# Mutating a minibinder against methylthioribulose-1-phosphate dehydratase

The target was methylthioribulose-1-phosphate dehydratase from Bacillaceae, an enzyme of methionine salvage.

Target sequence: MFPTNLKPSAETLIHTAIYQLIPNCEAVFHVHTIYNNLISDLYGDQGKVTFTKHEIIKAFDIWKEDASITVPIVENYASIPKLAEEIGGVIQPGVPGVLIRNHGIYVWGDSEFTAKRHLEAFEFLFEYQIKMFFLKKFNQTF

Starting binder, 74 residues: EHLRVAVDVEGMIKDIDFKVDGNIVTVRAIDLDGKEREKTVEIDLNKDEAVFSFTLESPSGEPDTTVNVLVVHN

The site centered on a target strand running from E26 to V31, followed by H32, T33 and I34. Nearby target helices presented E11, T12, H15 and Y19 in one patch and E112, K116 and E120 in another. The binder's first strand paired with the target strand through backbone hydrogen bonds, while its second and sixth strands reached the helices.

All structures here were modeled, so every effect on binding should be read as a prediction rather than a measurement. Each round mutated the working design, meaning the best sequence found up to that point.

1. V5I/I16L/D17Y/K19L altered the first two strands. Binder V5 made backbone bonds to target Y19, E26 and V28, and binder I16 lay against target F29, while D17 and K19 only grazed the target. The predicted verdict on binding was strongly unfavorable, and the starting design was retained. The backbone bonds survived, but binder L16 lost the contact with target F29. Leucine may fit there less well than a beta-branched residue, though any of the mutations could have contributed.

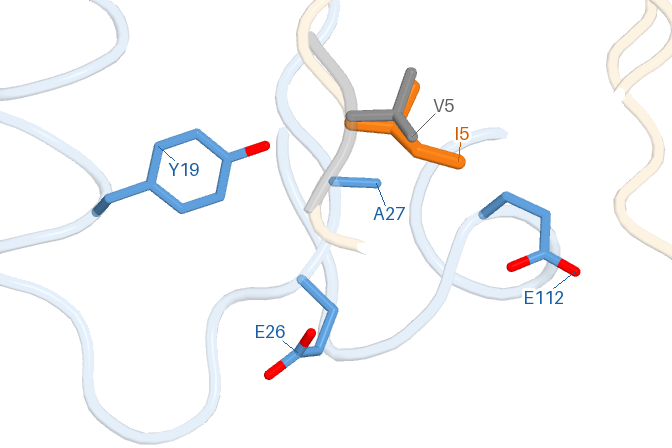
V5I near target Y19, E26 and A27, with the old side chain gray, the new one orange and target residues blue. Here and below, any dashes link polar atoms that lie close in one sampled model; the text goes by what most predictions agree on, which may be fewer bonds.

2. E10D/V20I shortened binder E10, which sat near the like charge of target E11, and enlarged binder V20, which brushed target E112. The variant was predicted to be affinity-lowering and was set aside. Binder D10 escaped the charge pairing, and I20 still made only a glancing contact. These contacts did not explain the loss.

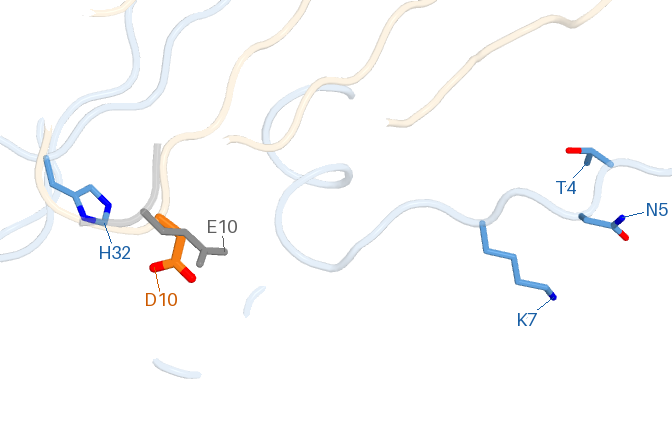
E10D with target T4, N5, K7 and H32.

3. I16V/F18V trimmed two side chains on the second strand. Both had touched target F29, and binder F18 also reached target A27 and E112. Following these mutations, the complex was predicted to be more stable, and the variant became the working design. Both valines kept contact with target F29, while binder G11 gained a backbone bond to target H32 and binder V20 settled against target E112. Smaller, strand-favoring side chains may have let the binder seat more closely.

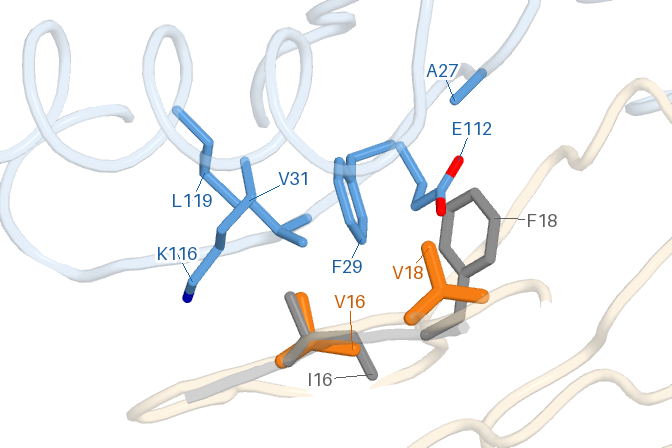
I16V/F18V with target A27, F29, E112 and K116.

4. M12Q/N68H replaced binder M12, a loop residue resting on target H32, T33 and I34, and binder N68, which had no lasting contact. The modeled hold on the target was neither clearly tighter nor looser, so the working design stood. Binder Q12 only skimmed the methionine's patch, and H68 stayed clear of the target. This suggested that close packing by the methionine was not essential.

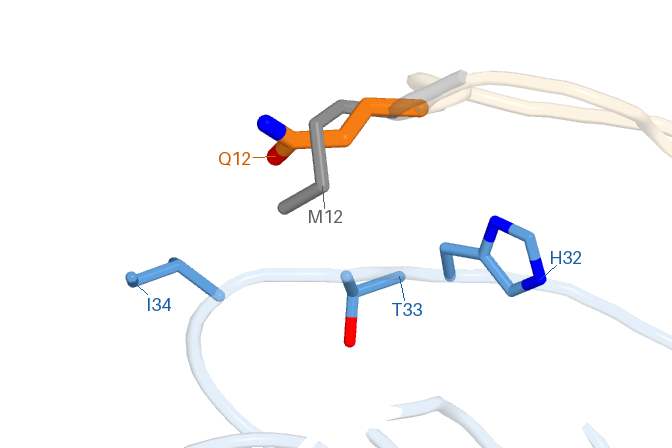
M12Q beside target H32, T33 and I34.

5. V7K/G11A/E49W/L70Q included binder V7, which paired with the backbone of target V28 and H30 and leaned on target F29. Binder G11 bonded to target H32, binder L70 grazed target T12, and binder E49 lay off the interface. This variant was predicted to underperform the working design by a wide margin and was dropped. It could not be placed reliably on the target. A charge against the aromatic ring of target F29 was one plausible cause, but it was not tested alone.

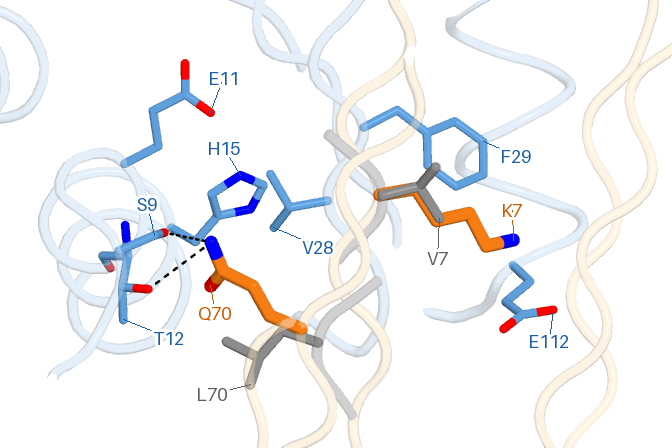
V7K/L70Q with target T12, H15, V28 and F29.

6. E1S/T40I/N68H/L70E changed three binder positions without steady contacts, along with L70 at the fringe of target T12. After these mutations, the predicted affinity was higher, and all four were carried forward. Binder E70 hydrogen-bonded to target T12 and H15, and binder D8 gained bonds to target H15 and Y106. A carboxylate can accept bonds from threonine and histidine, which leucine cannot. That network was the likeliest explanation, although the gain belonged to the set as a whole.

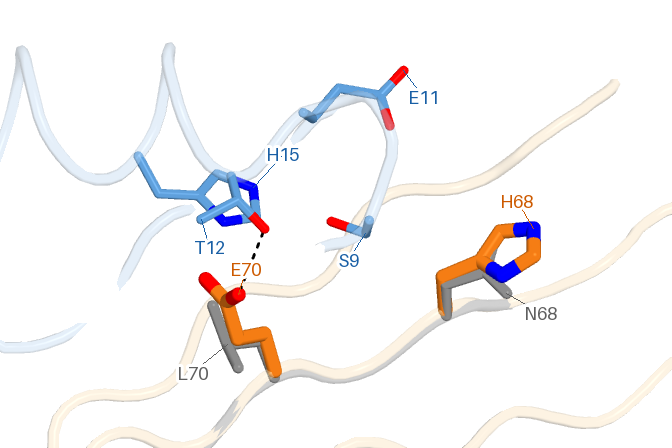
L70E/N68H with target S9, E11, T12 and H15.

7. D15E/E49V lengthened binder D15, which formed a salt bridge with target K116 near the like charge of target E120, and replaced the binder's noncontacting E49. The computed verdict was about neutral, and neither mutation was kept. Binder E15 preserved the salt bridge and avoided target E120, while binder V49 found no partner. Either acid appeared able to serve the flexible lysine.

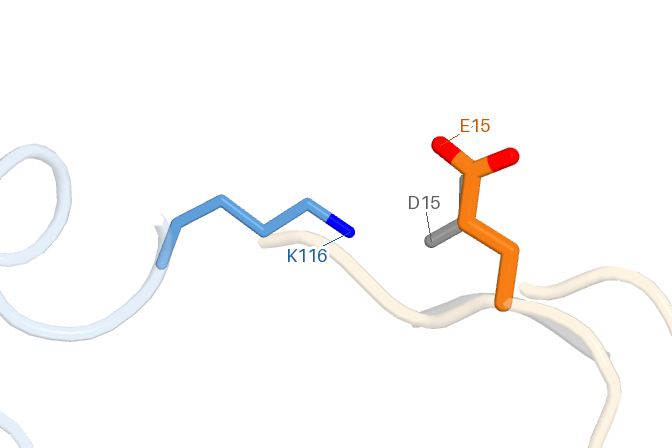
D15E beside target K116.

8. D8V/D15E paired the same lengthening opposite target K116 with replacement of binder D8, which bonded to target H15 and Y106 despite lying near target E11. The variant was classed as affinity-lowering in the prediction and was discarded. Binder V8 touched target E11 and H30, but its side chain could form no hydrogen bonds, and binder E70 lost packing. Since D15E had been tolerated in round 7, the aspartate's bonds at position 8 probably outweighed the nearby repulsion.

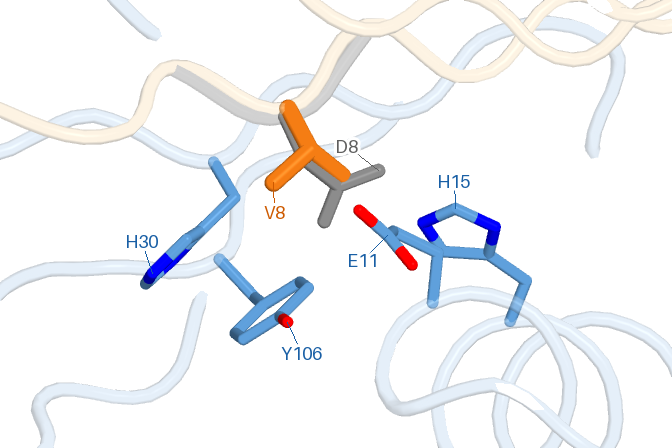
D8V among target E11, H15, H30 and Y106.

9. V5I/E70P changed binder V5, paired with the backbone of target E26 and V28, and binder E70, bonded to target T12 and H15. The resulting complex was predicted to be much less stable, leaving the working design in place. Binder I5 kept the pairing, but P70 rested on target Y19 without the glutamate's bonds, and binder D8 lost its bond to target Y106. Proline may also have strained the sixth strand, though V5I could have shared the blame.

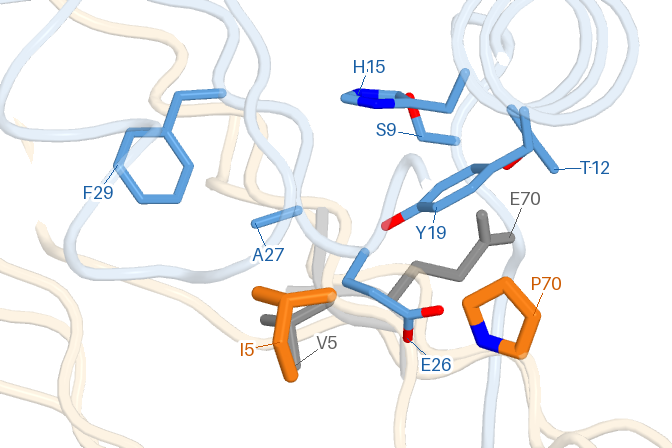
V5I/E70P with target T12, H15, Y19, E26 and A27.

10. V5P/A6E/I13L/E70D revisited those two positions and added binder A6, against target H15, and binder I13, against target V31. The expected hold was far looser, and the set was rejected. Binder P5, lacking an amide hydrogen, lost the backbone bond to target E26, and the shorter binder D70 scarcely reached target T12. Binder E6 gained a bond to target H15, and binder L13 kept the old contacts. Weakened strand pairing and lost reach probably both mattered.

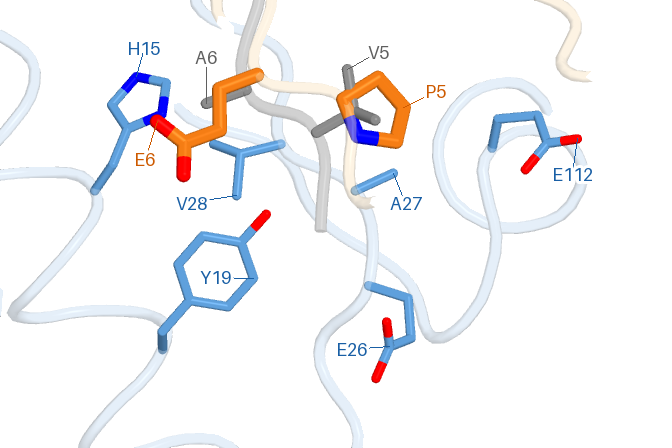
V5P/A6E with target H15, Y19, E26 and V28.

11. R4F/V20E/E49L/E70R replaced binder R4, which lay on target Y19 and E26 and bonded to the backbone of target P23 and C25. Binder V20 had touched target E112, binder E70 held target T12 and H15, and binder E49 was free. In predicted binding, the variant fell far short of the working design and was not adopted. Binder F4 packed broadly but lost the arginine's bonds, binder E20 faced the like charge of target E112, and binder R70 bonded to target S9 and T12 but not H15. New packing, including binder L49 on target L6, apparently could not offset these polar costs.

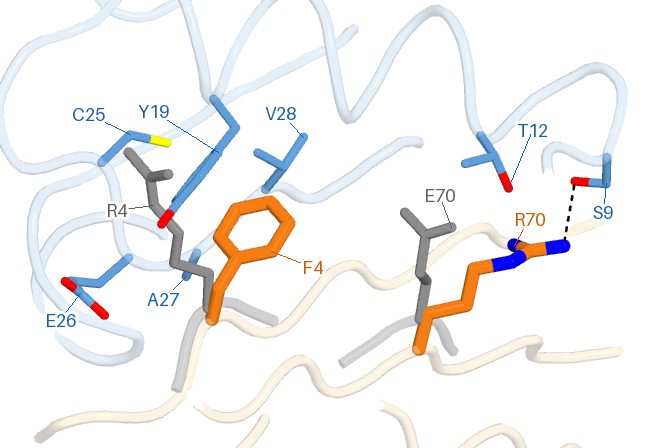
R4F/E70R with target S9, T12, Y19, C25 and E26.

12. A6Q/E49Q enlarged binder A6, next to target H15, and neutralized the binder's noncontacting E49. Afterward, the computed affinity was lower, so the working design was unchanged. Binder Q6 touched target H15 and Y19, yet binder D8 lost its bond to target Y106 and binder E70 its bond to target T12. The longer side chain may have crowded the neighboring polar network.

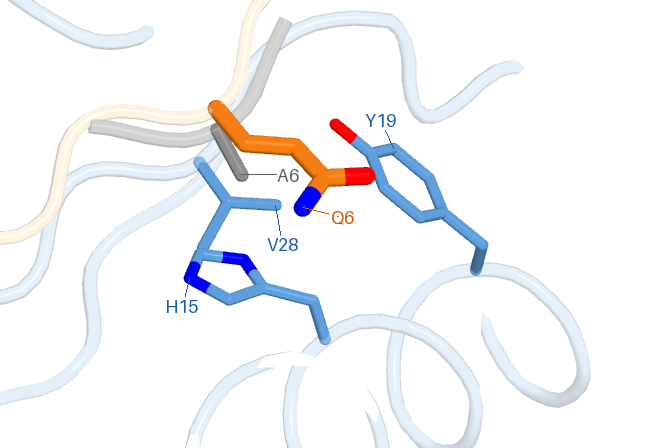
A6Q with target H15, Y19 and V28.

13. R4G/V7T/V18S/V20Y removed the binder arginine that bonded to target P23 and C25, made the two valines on target F29 more polar, and enlarged the valine on target E112. The predicted verdict was heavily unfavorable, and nothing was kept. No dependable bound arrangement emerged, so new contacts could not be read. Losing both the arginine's bonds and the nonpolar cover over target F29 offered a reasonable explanation.

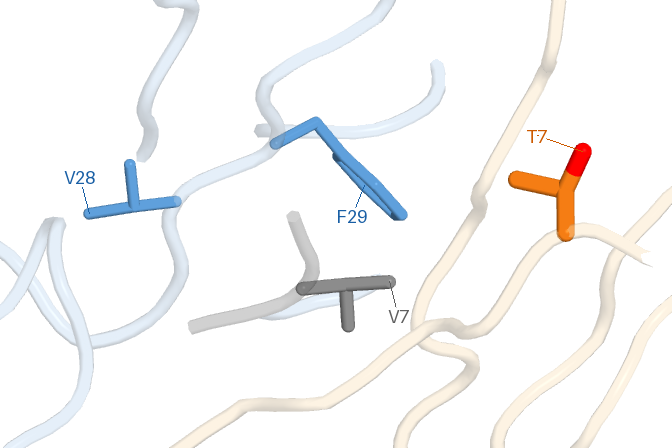
V7T with target V28 and F29, the variant laid onto the earlier design's pose.

14. R4W/D17Q exchanged the same arginine, with its bonds to the target backbone, and binder D17, which rested against target K116. The variant was predicted to be sharply affinity-lowering and was set aside. Binder W4 lay on target H15, Y19 and E26 without those bonds, and binder Q17 only brushed target K116. Binder H2 also lost its bond to target E26. As in round 11, aromatic bulk seemed a poor substitute for arginine, though neither round isolated it.

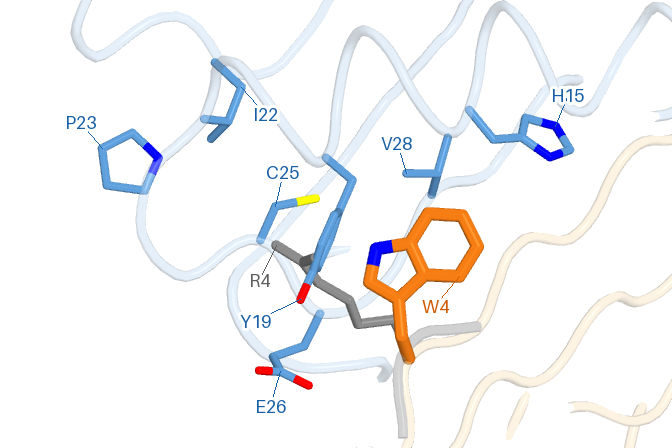
R4W with target H15, Y19, P23, C25 and E26.

15. H2W/M12L/K19N/E70K changed binder H2, bonded to target E26, and binder M12, lying across target H32 to I34. Binder K19 had grazed target E112, and binder E70 bonded to target T12 and H15. Following these changes, the modeled complex was less stable, and the working design stayed. Binder W2 made no lasting contact, binder L12 missed target I34, and binder K70 bonded only to target T12. Lost hydrogen bonds, including that of binder D8 to target Y106, likely contributed.

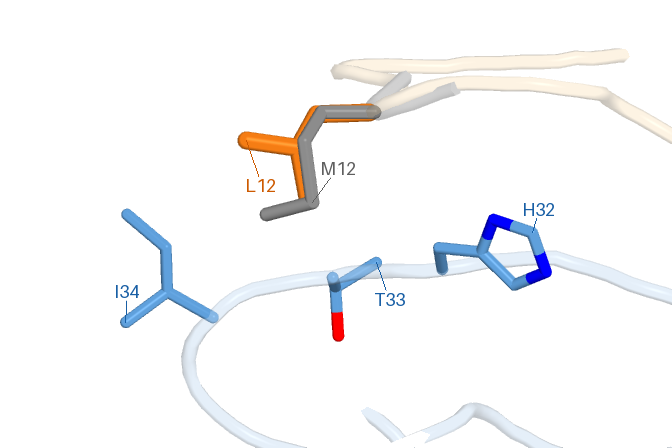
M12L with target H32, T33 and I34.

16. A6T/V7G/K19Y/E70L altered binder A6 on target H15, binder V7 on target F29, binder K19 near target E112, and binder E70 on target T12 and H15. The predicted hold was much looser, and the variant was dropped. Its position on the target was too uncertain to interpret. Glycine offers no side chain for packing and favors strands poorly, so it may have undermined the central pairing.

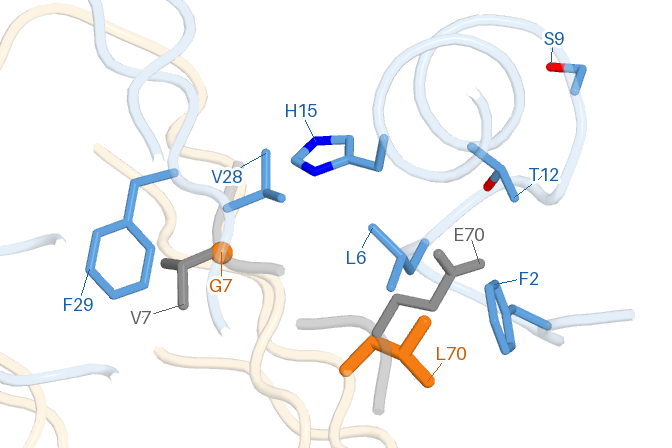
V7G/E70L with target T12, H15, V28 and F29.

17. H2R/A6S/M12L/E49Y replaced binder H2 on target E26, binder A6 on target H15, binder M12 on target H32 to I34, and the binder's free E49. The variant was predicted to bind less well than the working design and was not kept. Binder R2 traded the bond to target E26 for one to the backbone of target D110, binder S6 bonded to target Y19, and binder L12 again missed target I34. Binder D8 lost its bond to target Y106, which may have outweighed the new contacts.

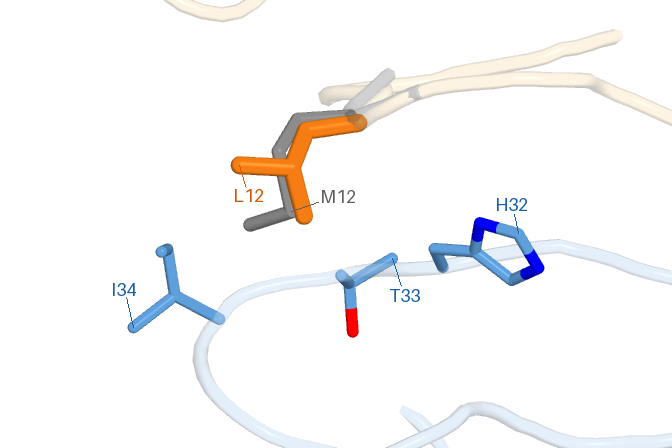
M12L next to target H32, T33 and I34.

The best design came from round 6 and carried E1S/I16V/F18V/T40I/N68H/L70E. It was predicted to bind far better than the starting binder, with a confidently modeled interface.

Final sequence: SHLRVAVDVEGMIKDVDVKVDGNIVTVRAIDLDGKEREKIVEIDLNKDEAVFSFTLESPSGEPDTTVHVEVVHN

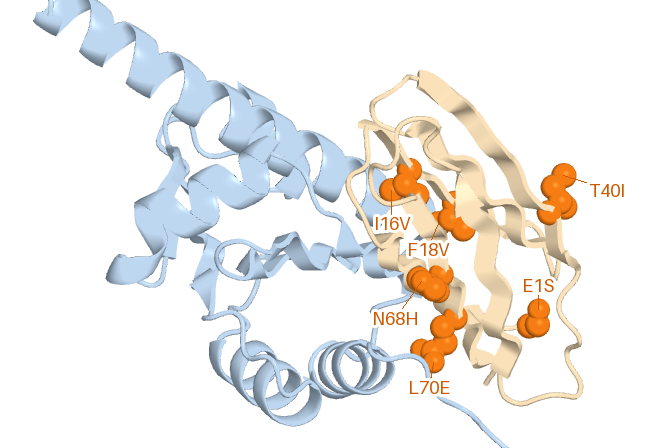
The whole final complex, with the target pale blue, the binder pale orange and side chains that differ from the start as orange spheres.

The predictions favored an intact first strand, with binder V5, V7 and V9 pairing along target E26, V28 and H30. They also favored compact, nonpolar, beta-branched side chains at binder positions 7, 16 and 18 around target F29. Every variant that replaced binder V5 or V7 fared far worse, although each carried other mutations.

Around that core, the predictions favored well-placed polar groups. Binder D8 and E70 supplied carboxylates to target T12, H15 and Y106, with a small alanine beside them at position 6. Binder R4 bonded to the target backbone at P23 and C25, and either acid at binder position 15 could meet target K116. The changes to avoid, mostly inferred from combined mutations, were proline or glycine in the contacting strands, aromatics at binder position 4, anything larger than alanine at 6, an acid at 20 facing target E112, and loss of the aspartate at 8 or the glutamate at 70.